Scientist: The target is an RNA pyrophosphohydrolase from Actinomycetes: MAASEHEAKMAHPRMAAGALFFDAGGRVLMVEPTYKEYWDIPGGYVEVGESPLQAAVREVREELGITPPLVRLLAVDWAPNDAEGDKVLYLFDGGQLTPEALAGVTLQADELKSFEFLSPNEIAERTIPRLARRILAAIEARSSGAAPIYLEHGQQPDSVAA

The starting design is a 93-residue minibinder: SEKLRRYRARADEFLELAARLLRDYEREDRELREAGGSEEERARARRRLRRRLYRLMDDQLSTDDPEGSRFFLRYFRENRRLYRKYLEYMRDQ

The predicted pose of the binder on its target:
């Protein structure tokens, strides 16, 4: 047992962070990893000593070779899985990339085969359902100008009487 | 049932792919050490492994279904050696 008894009673989620980038038509930048079938967004785990925003910036730099501003939170998703345990994901708005930033994209060749701006339907076809729900909800929050949206497994929690 | 067979197939595929990712990382880390690679280079290799495992786990093991959740918990208890090794790489610097 790695923690004290009282610390073991507190939640200790892993955190991950990613970013959404858009084209002029509102399609979302998705990346095609070399090592798995389904597409994803730029992102990864928050490391010790980083904030979620710092992790998103670092992951975008590592995977795409660019450092555009990420200034608005779009969604927080409580999305544990049983193999890993508790996990919280942060999605940030990267906006529309400038032509200079887009031209500067340099994929990590060992990690990513390609990238593409995908429509909502294309995202649903190329990703797992939980990720698609997460991305689509974040798109909705962005387009409405609303406060960041709270999600669980990529969807707003059901209303519960208790 | 067919649903449980699909969950098993997903978990089996995760273990197969994760094992490959771990072997590739171990080879890369060994090559870096033998070539005098910096701690920064080695840390970067570990971050790449974590990212790959994170995404693969979400792809293969995510479920909204309590039956699937119970299946995965049982499955990884039975395959504890690889699962423990995975957790070590996810935490270890």
């Amino acid at each position: 047992m790695a923690a004290s008894e009282h610390e073991a009673k507190m939640a200790h989620p892993r955190m991950a962070a990613g970013a959404l980038f858009f084209d002029a038509g509102g399609r979302v930048l998705m990346v095609e990893p070399t090592y798995k079938e389904y597409w994803d967004i730029p992102g990864g785990y928050v490391e010790v000593g980083e904030s979620p925003l710092q992790a998103a910036v670092r992951e975008v730099r590592e995977e795409l070779g660019i450092t555009p501003p990420l200034v608005r939170l779009l969604a927080v998703d409580w999305a544990p899985n049983d193999a890993e345990g508790d996990k919280v994901l942060y999605l940030f708005d990267g906006g529309q990339l400038t032509p200079e930033a887009l031209a500067g994209v340099t994929l990590q060749a060992d990690e990513l085969k390609s990238f593409e701006f995908l429509s909502p339907n294309e995202i649903a076809e190329r990703t797992i359902p939980r990720l698609a729900r997460r991305i689509l909800a974040a798109i909705e929050a962005r387009s409405s100008g609303a406060a960041p949206i709270y999600l669980e497994h990529g969807q707003q929690p059901d209303s519960v009487a208790a | 049932s067919e649903k449980l067979r699909r969950y098993r197939a997903r978990a089996d595929e995760f273990l197969e792919l994760a094992a490959r990712l771990l072997r590739d990382y171990e080879r890369e880390d060994r090559e870096l050490r033998e070539a005098g690679g910096s701690e920064e280079e080695r840390a970067r290799a570990r971050r790449r492994l974590r990212r790959r495992l994170y995404r693969l786990m979400d792809d293969q093991l995510s479920t909204d279904d309590p039956e699937g959740s119970r299946f995965f918990l049982r499955y990884f208890r039975e395959n504890r050696r690889l699962y423990r090794k995975y957790l070590e790489y996810m935490r270890d610097q």

What does the site look like?

Colleague: The target offers acidic residues, including Asp40, Glu63 and Glu111, the aromatic rings of Tyr35 and Tyr45, and basic residues such as Lys36 and Arg130. The binder meets them mainly with its second helix. All the structures and binding outcomes here are computed rather than measured.

Scientist: The starting design is our incumbent, the one to beat. Its Arg47, on helix 2, has no steady target contact. Is Arg47 to Phe predicted to sacrifice binding strength?

Colleague: Yes, a great deal. The variant has no reliable placement on the target. Losing a positive charge near an acidic surface may matter, but the contacts don't explain the drop.

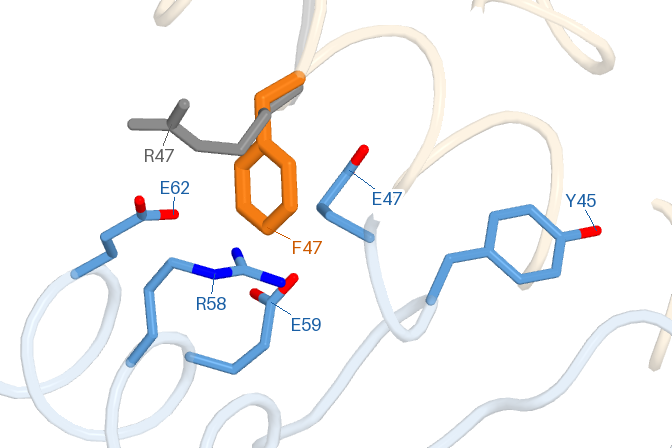
Arg47 to Phe is overlaid on the earlier pose, with the old side chain gray, the new one orange and target residues, including Glu47, Arg58 and Glu62, blue. Here and below, any dashes link polar atoms that lie close in one sampled model; a bond that most other predictions lack is treated as absent in the text.

Scientist: Binder Asp59, on helix 2, touches target Lys36, Tyr38 and Ile128. It forms a salt bridge with that lysine but lies near the target's like-charged Asp40. Does Asp59 to Asn compromise predicted binding?

Colleague: Yes, severely, and the binder's position becomes uncertain. Asparagine is similar in shape but neutral, so the salt bridge probably outweighs any repulsion.

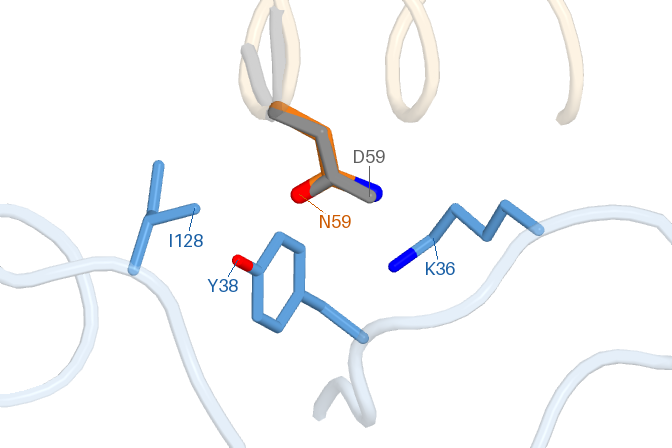
Asp59 to Asn is overlaid on the earlier pose beside target Lys36, Tyr38 and Ile128.

Scientist: Asp64, in a binder loop, only grazes target His153. Does Asp64 to Gln reduce the expected affinity?

Colleague: Yes, sharply, and no convincing complex emerges. The negative charge may be useful here, though so faint a contact cannot account for the result.

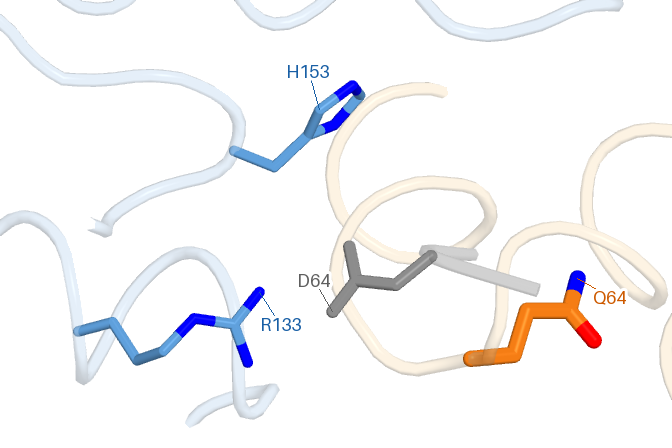
Asp64 to Gln is overlaid on the earlier pose near target Arg133 and His153.

Scientist: Binder Arg55, on helix 2, forms salt bridges with target Asp40 and Glu63 and hydrogen-bonds to the target's Gly43 backbone. Can the Arg55 to His variant out-bind the incumbent in the predictions?

Colleague: No, it falls far short and finds no dependable position. Histidine is shorter and mostly uncharged, so it probably cannot hold those acidic groups.

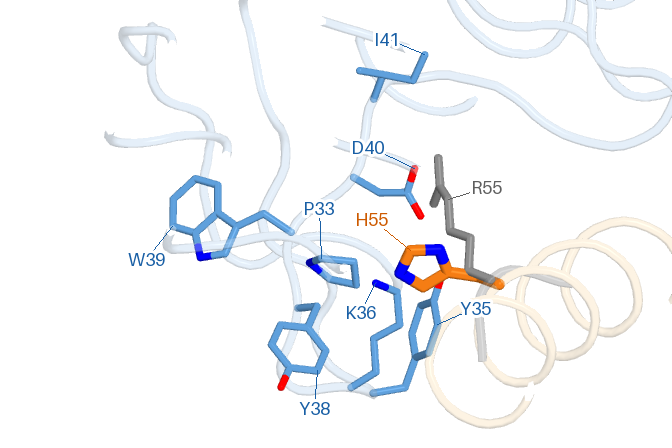
Arg55 to His is overlaid on the earlier pose among target Tyr35, Lys36, Tyr38 and Asp40.

Scientist: On the same helix, Arg52 rests against target Tyr35, hydrogen-bonds to the target's Asp110 backbone and pairs with its Glu111. What is your best estimate: does Arg52 to Met strengthen, weaken or preserve binding?

Colleague: It strengthens it greatly, by this prediction, and the variant becomes the incumbent. Methionine lies against target Tyr35 and Glu111, and a flexible nonpolar chain may suit that ring better. Elsewhere, binder Arg47 gains a salt bridge to target Glu47, while binder Asp58 loses one to target Lys87.

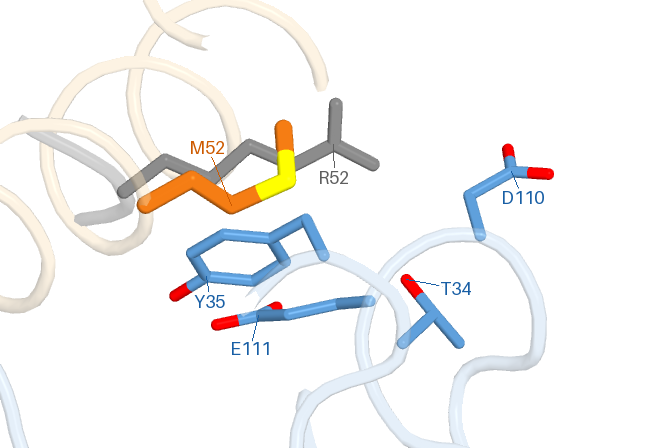
Arg52 to Met is shown with target Tyr35, Asp110 and Glu111.

Scientist: Arg91, in the binder's tail, touches target Glu84 and the like-charged Arg14. Its backbone hydrogen-bonds to that arginine, and it also bonds to the target's Ala83 backbone. Is Arg91 to Gly favourable for binding?

Colleague: It is predicted to be neutral, so the incumbent stays. Glycine keeps only a glancing contact with target Arg14. Lost contacts and relieved repulsion may cancel out.

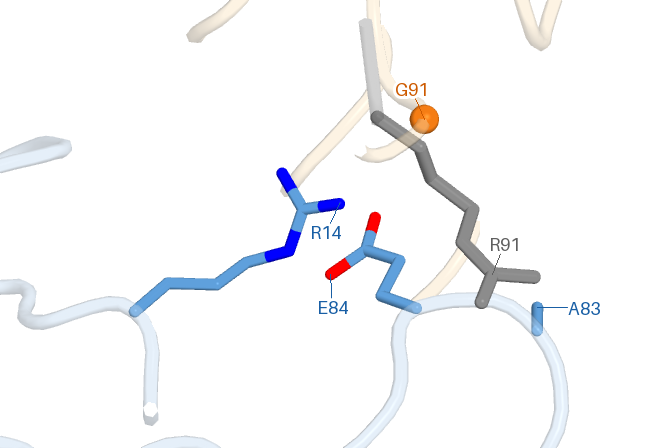
Arg91 to Gly is shown with target Arg14, Ala83 and Glu84.

Scientist: Binder Arg55 now pairs with target Asp40, Glu63 and Glu111, while Arg77, on binder helix 3, brushes target Asp82. Do Arg55 to Met and Arg77 to Pro together sacrifice binding strength?

Colleague: Yes, the predicted loss is large, with no trustworthy arrangement of the complex. Methionine cannot make those salt bridges, and proline may disrupt the helix. Either could be responsible.

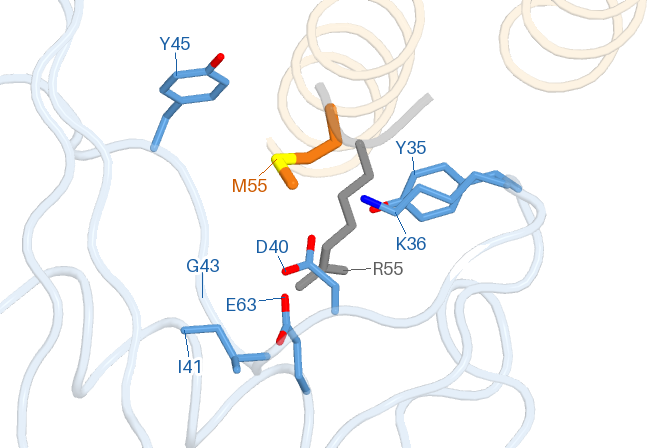
Arg55 to Met is shown with target Lys36, Asp40, Gly43 and Glu63.

Scientist: Binder Arg48, on helix 2, touches target Gln108 and Glu111 and pairs with target Asp110. Binder Arg91 still meets target Arg14, Ala83 and Glu84. Do Arg48 to Ala and Arg91 to Asp compromise binding?

Colleague: Yes, heavily in the prediction, and the binder cannot be placed with confidence. Alanine gives up a salt bridge, and aspartate might be repelled by target Glu84, but their effects cannot be separated.

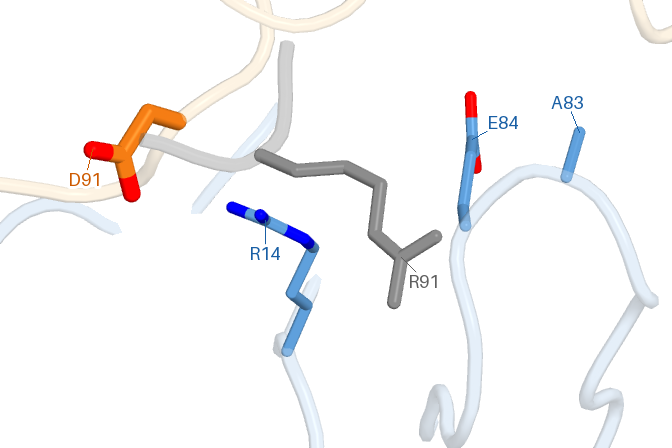
Arg91 to Asp is overlaid on the earlier pose beside target Arg14, Ala83 and Glu84.

Scientist: Binder Tyr54, on helix 2, sits against target Ala16, Tyr45 and Lys87. Asp92, in the binder's tail, scarcely reaches target Arg14. Do Tyr54 to Ser and Asp92 to Leu reduce affinity?

Colleague: No, they raise the predicted affinity, and both enter the incumbent. Serine hydrogen-bonds to target Tyr45 and Glu84, while leucine settles against target Arg14 and Glu84. A small polar group may fit better than the ring, or the tail's added packing may supply the gain.

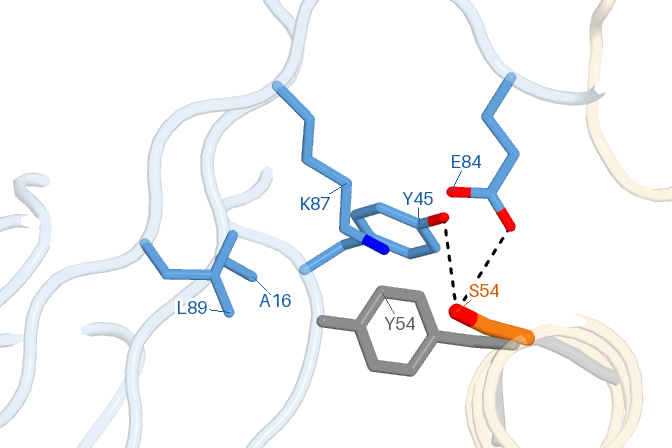
Tyr54 to Ser is shown with target Ala16, Tyr45, Glu84 and Lys87.

Scientist: Binder Arg48 now touches target Glu111. Leu61, in a binder loop, contacts target Asn81 and bonds through its backbone to target Arg130. Leu73, on binder helix 3, covers target Asp82 and Ala83. Can a variant with Arg48 to Asn, Leu61 to Gln and Leu73 to Arg out-bind the incumbent?

Colleague: No, it is predicted to fall far short. The new residues keep most of those contacts, and Arg73 even adds a salt bridge to target Asp82. However, binder Arg55 loses its bridge to target Glu111, and binder Arg51 leaves target Gly44. Those shifts may be the cost, though no single mutation can be blamed.

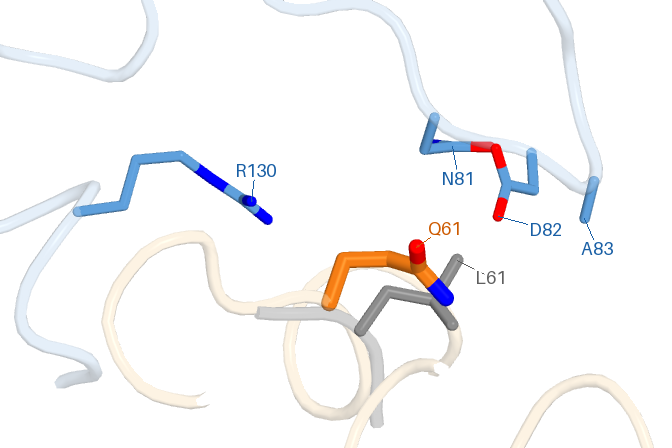
Leu61 to Gln is shown with target Asn81, Asp82, Ala83 and Arg130.

Scientist: Leu17, on binder helix 1, skims target Tyr35. Binder Arg50, on helix 2, pairs with target Glu47, and binder Asp64 now pairs with target Arg133. Would you estimate that Leu17 to Thr, Arg50 to Gln and Asp64 to Glu strengthen, weaken or preserve binding?

Colleague: They strengthen it, as modelled, and all three are carried forward. Threonine still hardly meets target Tyr35, and glutamine lies against target Tyr45. Glutamate keeps the salt bridge and reaches target Pro129, perhaps through its extra length. Binder Arg46 and Arg47 take over pairing with target Glu47. The credit belongs to the set.

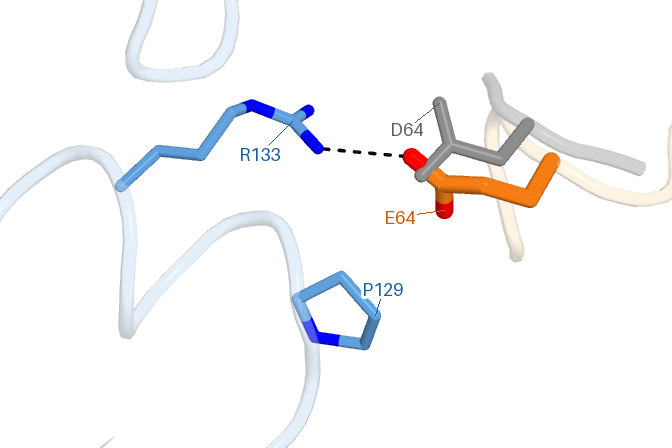
Asp64 to Glu is shown with target Pro129 and Arg133.

Scientist: Gly68, on binder helix 3, makes no lasting target contact. Is Gly68 to Tyr a favourable mutation?

Colleague: It is predicted to be neither favourable nor harmful, and is not kept. The ring finds no steady partner either, probably because the target is too distant.

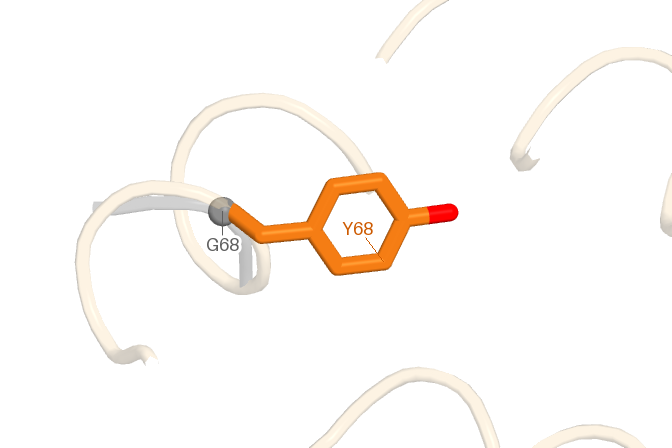
Gly68 to Tyr is shown with no target residue close enough to draw.

Scientist: Asp24, on binder helix 1, has no regular target partner. Binder Leu61 still meets target Asn81 and Arg130, and binder Arg91 bonds through its backbone to target Arg14. Do Asp24 to Asn, Leu61 to Tyr and Arg91 to Gly sacrifice binding strength?

Colleague: No, predicted strength is preserved, and the incumbent stays. Asparagine remains unengaged, and glycine keeps the backbone bond. Tyrosine touches target Asn81 and His153, but the bond to target Arg130 goes, while binder Asp58 regains its bridge to target Lys87. These exchanges may balance.

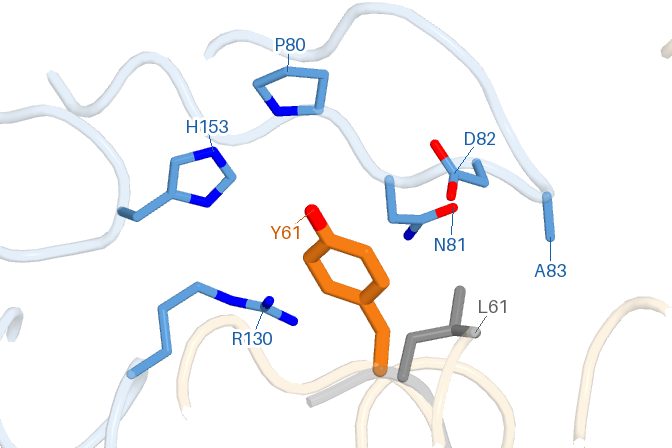
Leu61 to Tyr is shown with target Asn81, Arg130 and His153.

Scientist: Arg20, on binder helix 1, just brushes target Tyr35, and Gln60, on binder helix 2, has no stable target contact. Do Arg20 to Glu and Gln60 to Ala compromise binding?

Colleague: No, the variant matches the incumbent in the prediction and doesn't replace it. Neither new residue engages the target, which likely explains the tolerance.

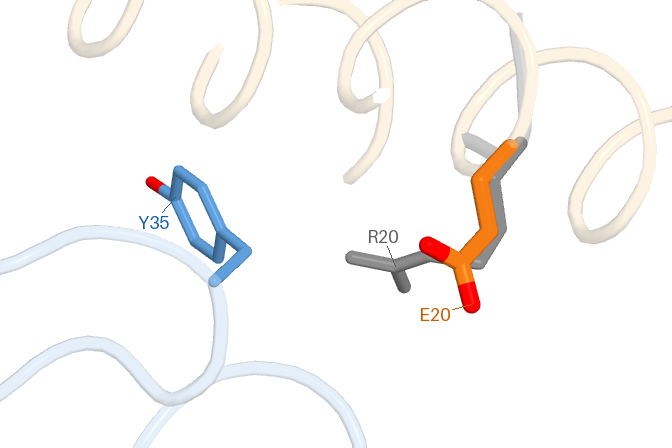
Arg20 to Glu is shown with target Tyr35.

Scientist: Binder Arg51, on helix 2, touches target Gly44 and forms salt bridges with target Glu59, Glu62, Glu63 and Glu111. Binder Arg91 has its backbone bond to target Arg14. Do Arg51 to Met and Arg91 to Lys reduce affinity?

Colleague: Yes, predicted affinity drops. Methionine retains only the contact with target Gly44, while lysine keeps the backbone bond. Leaving the acidic cluster without its partner is the likelier cause, though this pair doesn't isolate it.

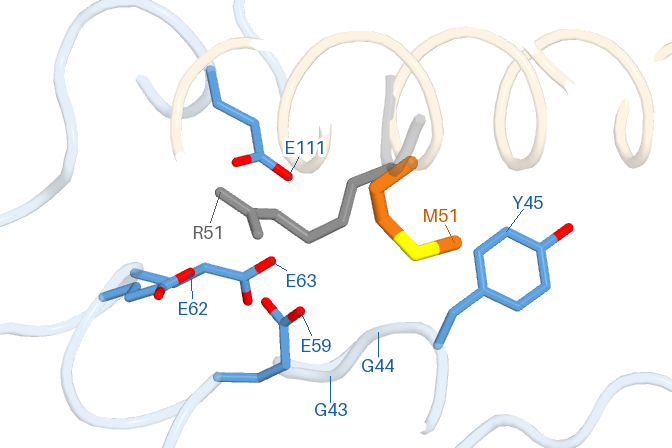
Arg51 to Met is shown with target Gly44, Glu59, Glu62, Glu63 and Glu111.

Scientist: Which design ranks best overall?

Colleague: The one carrying Leu17 to Thr, Arg50 to Gln, Arg52 to Met, Tyr54 to Ser, Asp64 to Glu and Asp92 to Leu. It has a confidently predicted interface and ranks far above the start. Its sequence is: SEKLRRYRARADEFLETAARLLRDYEREDRELREAGGSEEERARARRRLQRMLSRLMDDQLSTEDPEGSRFFLRYFRENRRLYRKYLEYMRLQ

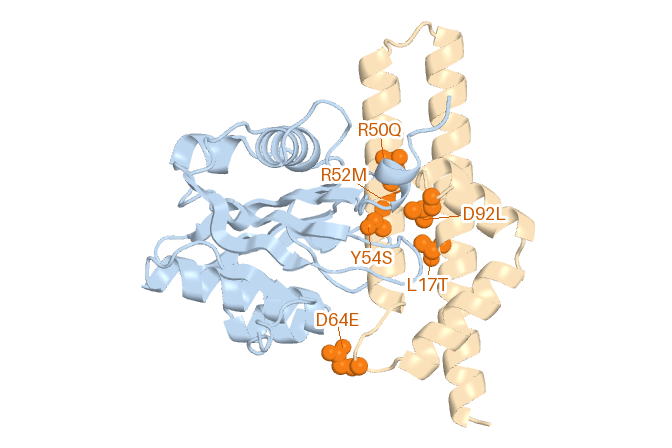
The final complex shows the target in pale blue and the binder in pale orange, with side chains that differ from the start as orange spheres.

Scientist: What does this target want from a binder?

Colleague: The predictions favour long, positive side chains on helix 2, with binder Arg47, Arg51 and Arg55 facing the target's acidic groups. Further along, they favour negative ones: binder Asp59 pairs with target Lys36, binder Asp58 with target Arg130, and binder Glu64 with target Arg133.

The clearest single gain is nonpolar Met52 in the binder, against target Tyr35. Small, polar Ser54, neutral Gln50 and nonpolar Leu92 also suit the binder, though they are supported only in combinations. Binder positions 20, 24, 60 and 68 tolerate the substitutions tried, and position 91 can do without a side chain.

The predictions argue against removing the charges at binder positions 47, 55, 59 and 64, and probably 51. Binder Arg48 also deserves caution, since both variants that replace it fare much worse, although each carries other mutations.